Engineer: A tryptophan sits in a loop at this site, just ahead of a glycine, a methionine and a serine. It belongs to our target, a MATH domain-containing protein from Coluteocarpeae.

The target sequence is MPVGASAPMLTWVIKDFKSVQDPKVIESPEFESGGCKWCVMFYPKGVTGHLSMSMYMAVVDSEDKPPGWKIDAKVWLSIESQSERMVLDGEEIRFDAECPKWGMSNWFRLHKPKDCFLDLHGDLKIEAHVEVVHKSRV

The starting design, a helical minibinder of 64 residues, is DILEEIKKIIKKIKDKNELKKILEIFDKILEYIDDKKGGDDDLIKLRDFFRKLFRFVSNLIVSQ

Predicted complex (target, then binder):
């Protein structure tokens, strides 16, 4: 969470994570920040199918934007477990047609065993926050 | 710029399976770097360089 923020812009709970039938990707509800729409994309088996789970902050409708669009933003993604909070943040990340998503594809490398990411009910709790610094042609 | 030249080469790869192999290689490089004791400026810059490449390749894979 950024300094001074009282609550995340997105709180997303994937219920009963171990029972989730294996979609390639699960998308969170959309949320708005800086006049832009965002979502979190979650890959239970990672983007390759052979790496640990991955998670990305994504600009919604990025393919519909005019050529040369860009958004510079401060971004935060986190997972809240029983005992700890794992955070991925970027101080100023550029989103554009080349890279409309930002995240990490190997969350489990940071923590072992893999079950440490779940709460007491077996749910995966994800939080996200975006602060737009600059945008153009959006 | 070395990063942009590498991106040009990778962007020519249309086979998704080859892109996934490249992504896994970058992941292993980042794992190696992350296992080193931090604080060295050269390691920080190298990690940032490969994180940018990783992001570029992952966006190519998920955009398809």
């Amino acid at each position: 969470m950024p300094v001074g923020a009282s609550a995340p812009m997105l709180t997303w709970v994937i219920k009963d994570f171990k029972s989730v039938q294996d979609p390639k990707v699960i998308e969170s509800p959309e949320f708005e920040s800086g006049g832009c729409k965002w979502c979190v994309m979650f890959y239970p088996k990672g983007v390759t199918g052979h790496l640990s789970m991955s998670m990305y902050m994504a600009v919604v409708d990025s393919e519909d934007k005019p050529p040369g669009w860009k958004i510079d933003a401060k971004v935060w993604l986190s997972i809240e477990s029983q005992s700890e909070r794992m955070v991925l943040d970027g101080e100023e990340i550029r989103f554009d047609a080349e890279c409309p998503k930002w995240g990490m594809s190997n969350w489990f490398r940071l923590h072992k065993p893999k079950d440490c990411f779940l709460d007491l009910h077996g749910d995966l709790k994800i939080e996200a926050h975006v602060e737009v610094v600059h945008k153009s042609r959006v | 710029d070395i990063l942009e030249e590498i991106k040009k080469i990778i962007k020519k790869i249309k086979d998704k399976n080859e892109l996934k192999k490249i992504l896994e290689i970058f992941d292993k490089i980042l794992e190696y770097i992350d296992d080193k004791k931090g604080g060295d400026d050269d390691l920080i810059k190298l990690r940032d360089f490969f994180r940018k490449l990783f992001r570029f390749v992952s966006n190519l894979i998920v955009s398809q």

Analyst: That is the target's Trp102, and the binder's third helix lies against its loop. All structures and binding outcomes here come from computation, not measurement.

Engineer: Each round edits the best design so far, the template. What does I2L+D27E+V62I do?

Analyst: The modelled interface improves, and this becomes the template. On the binder's second helix, Asp27 reached the target's Asn106 and Arg109; the longer Glu27 hydrogen-bonds to Ser105 instead. Ile62 keeps valine's contacts with the target's Tyr43, Val47 and Lys101, perhaps filling that space better. Position 2 makes no lasting contact either way. No single edit can take the credit.

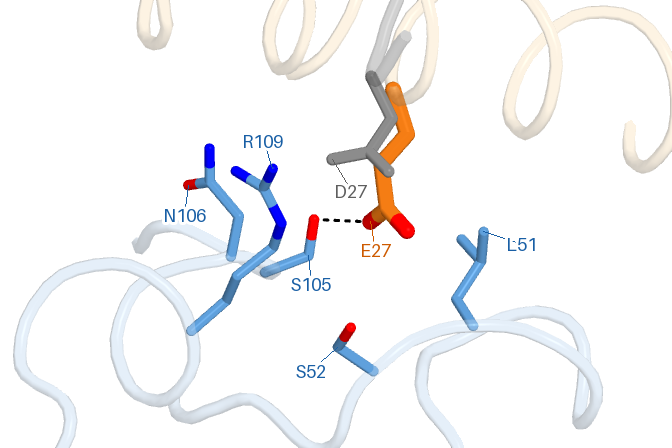
D27E near the target's Ser105, Asn106 and Arg109, with the old side chain gray, the new one orange and target residues blue. Throughout, dashed lines are the polar contacts of just the one model drawn; a bond that most other predictions lack is treated as absent in the text.

Engineer: What about E27K+D34E+R55G?

Analyst: The modelled interface deteriorates sharply, leaving no reliable pose, so the template stays. Binder Arg55 hydrogen-bonded to the target's backbone and lay against Trp102. Glycine offers no side chain and tends to weaken helices, while Lys27 reverses a charge near target Ser105. Either could matter, and Glu34 is not cleared.

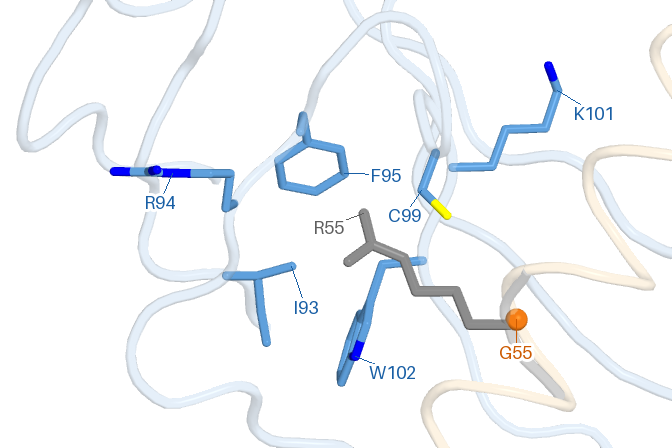
R55G laid onto the earlier pose, near the target's Cys99, Lys101 and Trp102.

Engineer: And D34P alone?

Analyst: The modelled interface is essentially unchanged, and the edit is not kept. Binder Asp34 hydrogen-bonded to the target's Asn106 and touched Leu110. Proline does neither, which suggests those contacts contribute little.

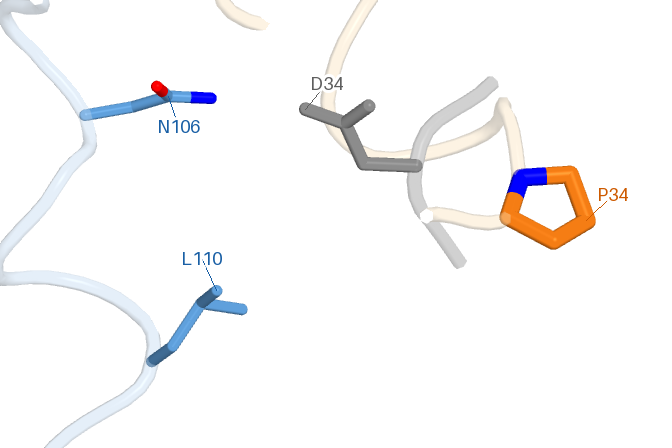
D34P beside the target's Asn106 and Leu110.

Engineer: How does R51S+S58L+N59F fare?

Analyst: It brings a large deterioration of the modelled interface and is dropped. On the third helix, Ser58 hydrogen-bonded to target Tyr56, and Asn59 to the backbone of target Lys101. Leucine and phenylalanine are bulkier and cannot make those bonds. Binder Arg51 only grazed target Met104. With no dependable pose, blaming the lost bonds is an inference.

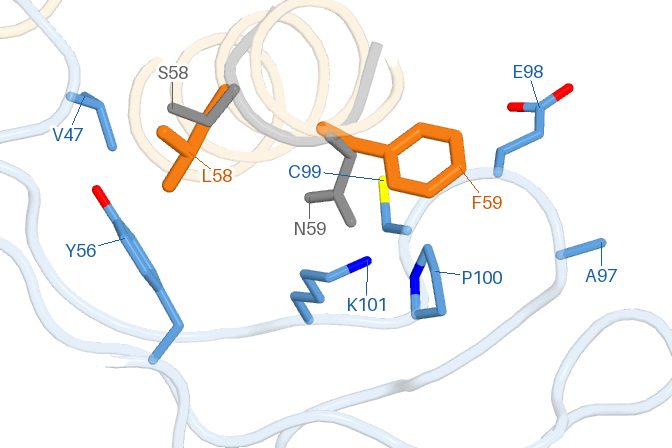
S58L and N59F near the target's Tyr56, Cys99, Pro100 and Lys101.

Engineer: What happens with R55N?

Analyst: The modelled interface improves greatly, giving a new template. Arginine bonded to the target backbone at Arg94, Cys99 and Lys101. Asn55 stays against Trp102 and bonds to the backbone of Gly103, while binder Lys52 also comes to rest on Trp102. This single edit earns the credit, probably because a short amide meets the backbone without a long, flexible chain to accommodate.

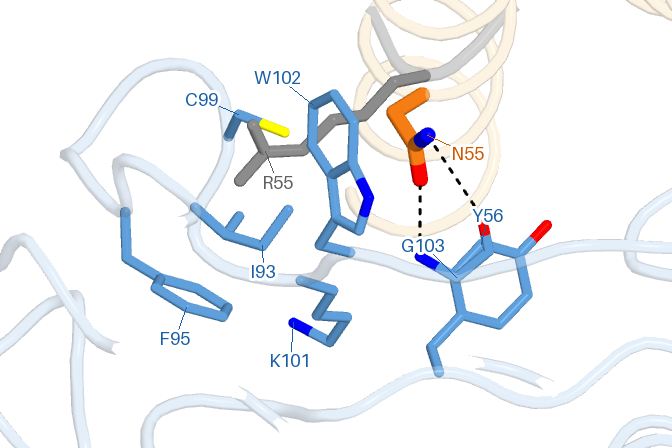
R55N beside the target's Lys101, Trp102 and Gly103.

Engineer: Where does K52I+F54E take it?

Analyst: To an improved modelled interface, and both edits carry forward. Binder Phe54 lay against the target's Tyr56 and Ser105. Glu54 hydrogen-bonds to the side chain and backbone of Ser105 and forms a salt bridge with Arg109. Ile52 gives up lysine's contact with Trp102. An acid suits these polar partners, so Glu54 is the likelier cause, though it is not isolated.

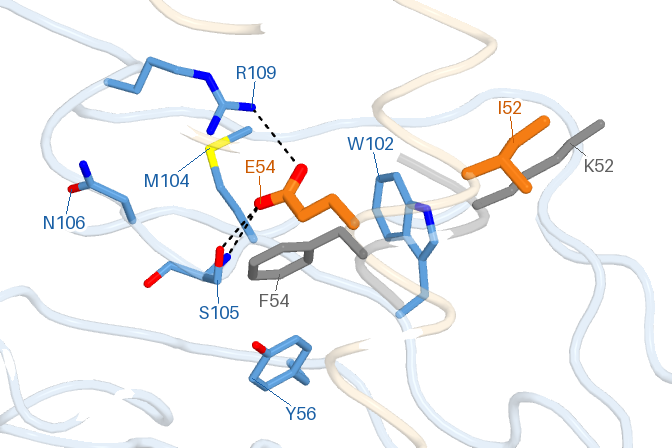
K52I and F54E near the target's Trp102, Ser105 and Arg109.

Engineer: What of I22V+L30I+R51K?

Analyst: The modelled interface deteriorates, so the template holds. Binder Leu30 rested on target Arg109, but Ile30 does not, and the Glu54 salt bridge to that arginine disappears. Lys51 keeps arginine's bond to the target's Gly103 backbone but leans on Trp102 instead of Met104. Position 22 stays out of contact. Lost support around Arg109 may be the cost.

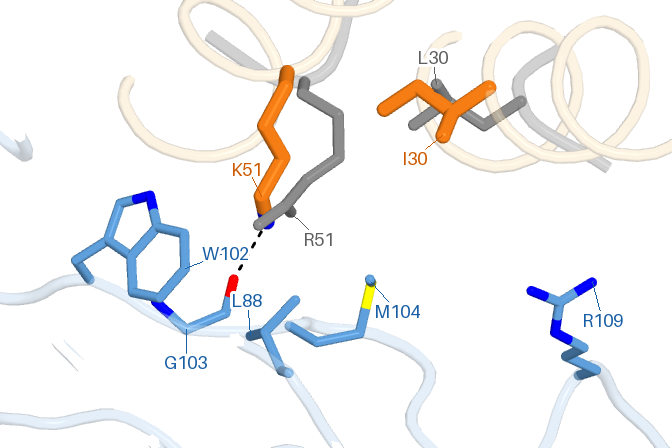
L30I and R51K near the target's Trp102, Gly103, Met104 and Arg109.

Engineer: And R51W+E54K?

Analyst: Here the modelled interface deteriorates badly, with no trustworthy pose, and the pair is discarded. Lys54 would put a positive charge where glutamate paired with target Arg109. Trp51 puts a rigid ring where arginine reached the target's Gly103 backbone. Repulsion and crowding are both plausible.

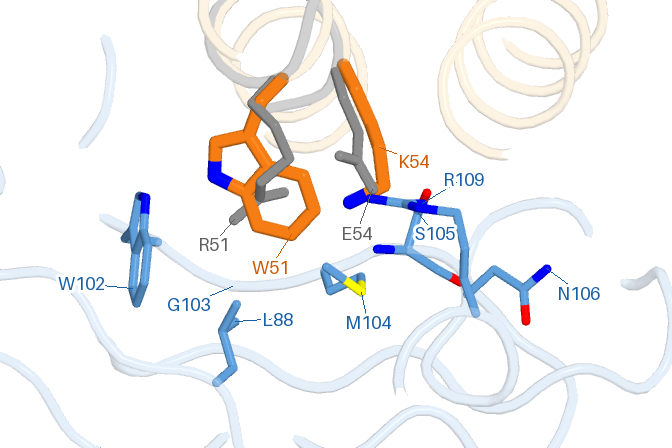
R51W and E54K laid onto the earlier pose, near the target's Gly103, Ser105 and Arg109.

Engineer: On the second helix, what does K20L+L23Y give?

Analyst: A steep deterioration of the modelled interface, so neither is kept. Both positions still touch target Thr48, and Tyr23 retains leucine's contact with Ser105. Elsewhere, binder Glu27 trades Ser105 for Asn106, and binder Arg51 loses its bond to Gly103. The larger ring may shift the binder, but the contacts hardly explain so big a drop.

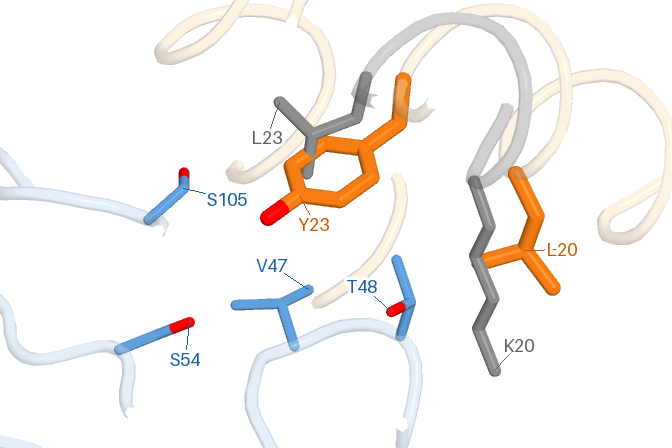
K20L and L23Y near the target's Val47, Thr48 and Ser105.

Engineer: How about K16E+R51K+E54K?

Analyst: The modelled interface deteriorates heavily, and the template stands. Glu16 removes a like-charge pairing with target Lys24, but neither new lysine holds on to the target, so their predecessors' bonds to Gly103, Ser105 and Arg109 are gone. Lys51 still reached Gly103 when accompanied by Glu54, which casts suspicion on the charge reversal at 54.

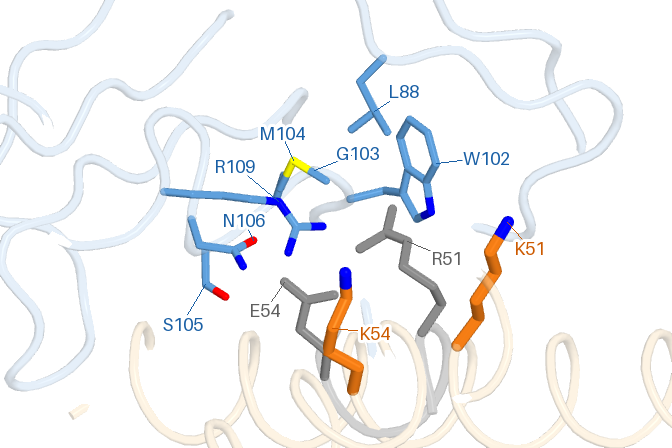
R51K and E54K near the target's Gly103, Met104, Ser105 and Arg109.

Engineer: What does I62Q do?

Analyst: It makes the modelled interface deteriorate and is set aside. Like isoleucine, Gln62 touches the target's Tyr43, Val47, Tyr56 and Lys101, and it adds a hydrogen bond to Tyr43. However, binder Ser58 loses its bond to Tyr56. This largely hydrophobic patch seems to prefer a nonpolar side chain, even over an extra hydrogen bond.

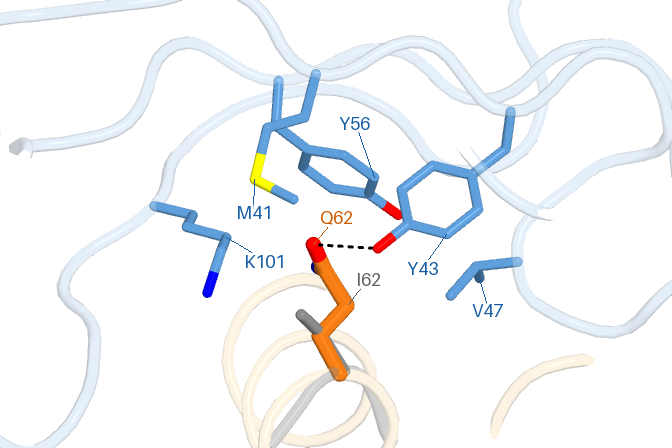
I62Q among the target's Tyr43, Val47, Tyr56 and Lys101.

Engineer: And E24L?

Analyst: The modelled interface holds about level, so the template keeps Glu24. Leucine preserves the contacts with the target's Thr48 and His50 but cannot hydrogen-bond to the histidine. That bond appears dispensable, or nonpolar contact makes up for it.

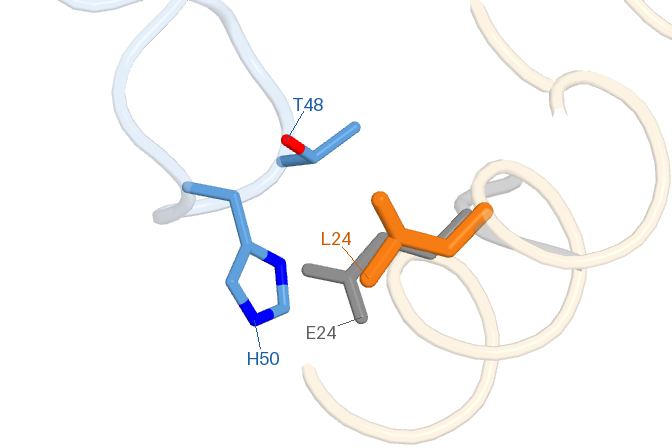
E24L beside the target's Thr48 and His50.

Engineer: What comes of N59Q?

Analyst: The modelled interface deteriorates, and Asn59 stays. Glutamine still touches the target's Cys99 and Lys101 and bonds to the Lys101 backbone, so its own contacts don't explain the result. Binder Glu24 moves from target Thr48 to Leu51, hinting that the extra methylene nudges the whole binder.

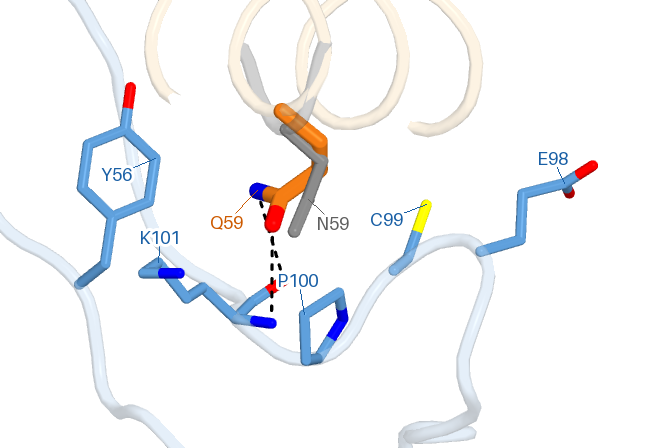
N59Q beside the target's Cys99, Pro100 and Lys101.

Engineer: What about E54R+F56Y+I61V?

Analyst: The deterioration in the modelled interface is large, and none carries forward. Arg54 only brushes the target's Gly103 and Met104, abandoning Ser105 and Arg109, and binder Arg51 loses its Gly103 bond. The binder's Tyr56 sits on target Glu98 and Cys99 as phenylalanine did, and position 61 still just skims target Val47. A positive charge at 54 is again the main suspect.

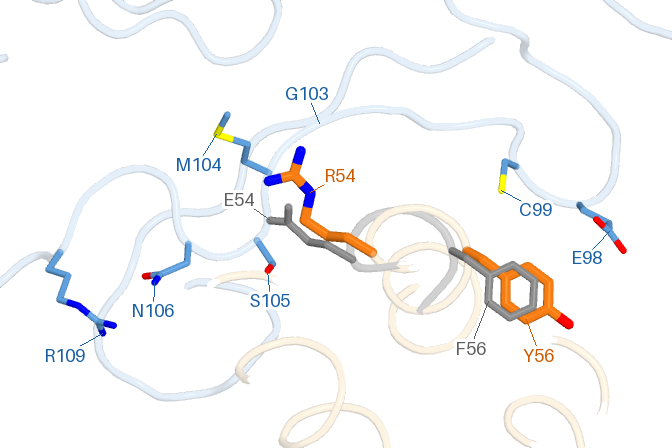
E54R and F56Y near the target's Glu98, Cys99, Ser105 and Arg109.

Engineer: How does L30Y+I62T turn out?

Analyst: With that pair the modelled interface deteriorates, leaving the template in place. Tyr30 makes only glancing contact with target Arg109, where leucine rested. Thr62 gains a hydrogen bond to target Lys101 but loses touch with target Tyr56, as does the hydrogen bond from binder Ser58. That fits a nonpolar preference at 62, though Tyr30 may share the blame.

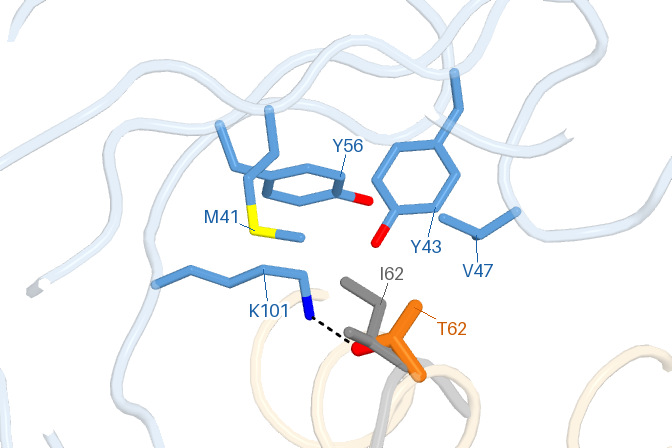
I62T among the target's Tyr43, Val47, Tyr56 and Lys101.

Engineer: And K7W+F56P+I62A?

Analyst: The modelled interface deteriorates severely, and all are dropped. On the first helix, Trp7 forfeits lysine's salt bridge with target Glu98. Pro56 keeps target Cys99 but loses Glu98, and proline may distort the third helix. Ala62 scarcely reaches the target's Tyr43 and Lys101, vacating the patch isoleucine filled. Any of these could contribute.

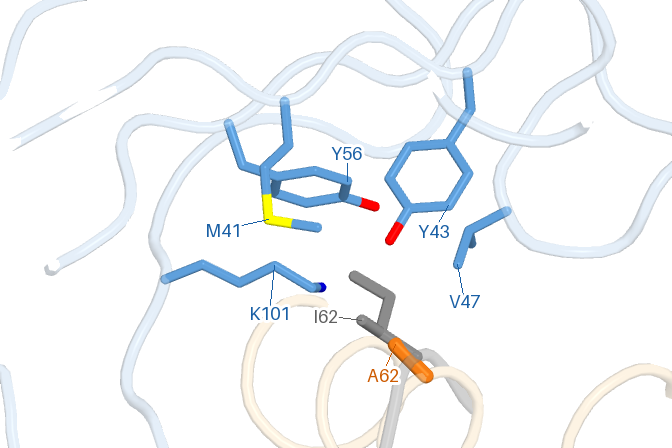
I62A near the target's Tyr43, Val47, Tyr56 and Lys101.

Engineer: What does K7V+L23T give?

Analyst: A deteriorated modelled interface, so the template remains. Val7 cannot form lysine's salt bridge with target Glu98. Thr23 keeps target Thr48 but, being shorter than leucine, no longer reaches Ser105. Both new residues branch close to the backbone, which helices tend to disfavor, and their effects cannot be separated.

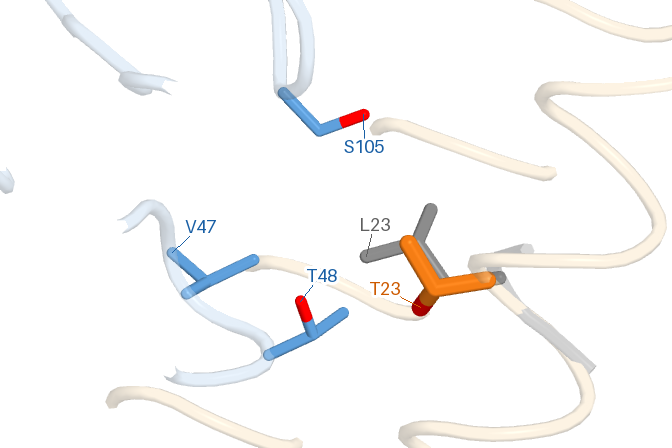
L23T near the target's Val47, Thr48 and Ser105.

Engineer: What happens with E54Y+S58Y?

Analyst: The modelled interface deteriorates drastically, no credible pose emerges, and the pair is rejected. Tyr54 lacks the charge that paired with target Arg109. Tyr58 puts a large ring where a small serine bonded to target Tyr56. Crowding is a reasonable guess, consistent with the earlier variant carrying Leu58.

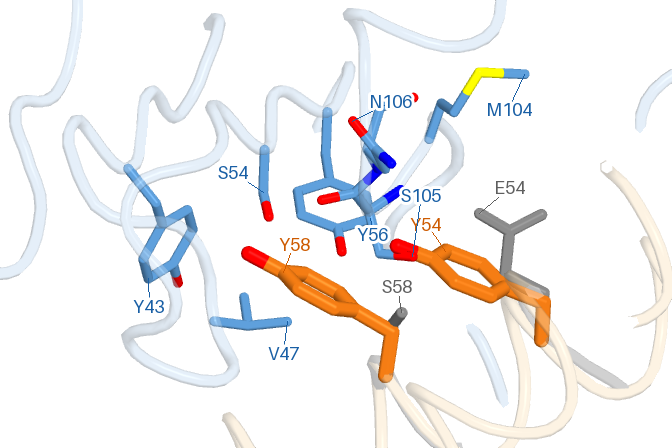
E54Y and S58Y laid onto the earlier pose, near the target's Tyr43, Tyr56 and Ser105.

Engineer: And E24D+E27L+E31P?

Analyst: The modelled interface deteriorates by a wide margin, so these are not adopted. Leu27 loses glutamate's bond to target Ser105, and Pro31 loses the salt bridge to target Lys112. Asp24 leaves the target's Thr48 and His50 for Ser105, while binder Leu23 loses its contacts. The second helix seems to have slid, perhaps disturbed by the proline.

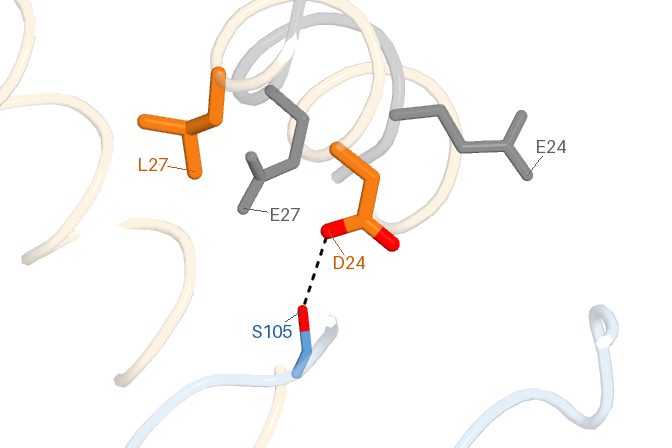
E24D and E27L near the target's Ser105, with the old binder laid onto the new pose.

Engineer: Which design is best overall?

Analyst: The template carrying I2L+D27E+K52I+F54E+R55N+V62I. Its modelled interface is greatly improved over the start and is predicted with confidence.

Its sequence is DLLEEIKKIIKKIKDKNELKKILEIFEKILEYIDDKKGGDDDLIKLRDFFRILENFVSNLIISQ

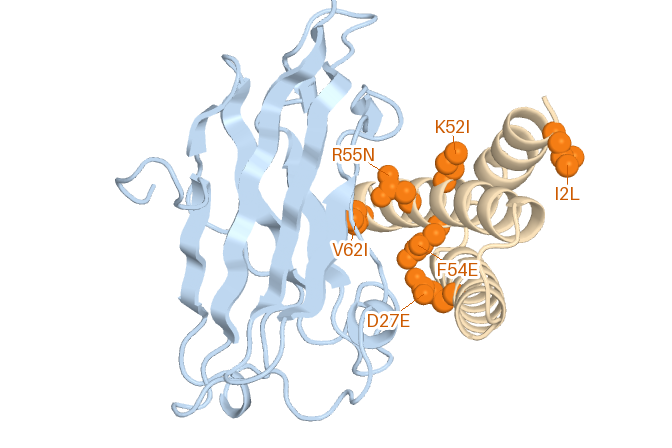
The final complex, with the target pale blue, the binder pale orange and side chains that differ from the start as orange spheres.

Engineer: So what does this target want from a binder?

Analyst: The predictions favor short polar side chains on the third helix, facing the backbone around the target's Trp102. Asn55 has the clearest support, and asparagine is preferred to glutamine at 59. They also favor hydrophobic isoleucine at 62, against the target's Tyr43, Val47 and Tyr56.

Evidence from combined edits is less certain. It points to an acid at 54 for the target's Ser105 and Arg109, a small serine at 58, and Arg51 reaching the target's Gly103. Binder Leu23, Glu27 and Leu30 appear to seat the second helix, with Lys7 pairing with target Glu98. Positions 24 and 34 tolerate the single edits tried.

The predictions argue against positive charge at 54, bulk at 58, polar or tiny residues at 62, and probably proline at 31 or 56. An added hydrogen bond is no guarantee of better predicted binding.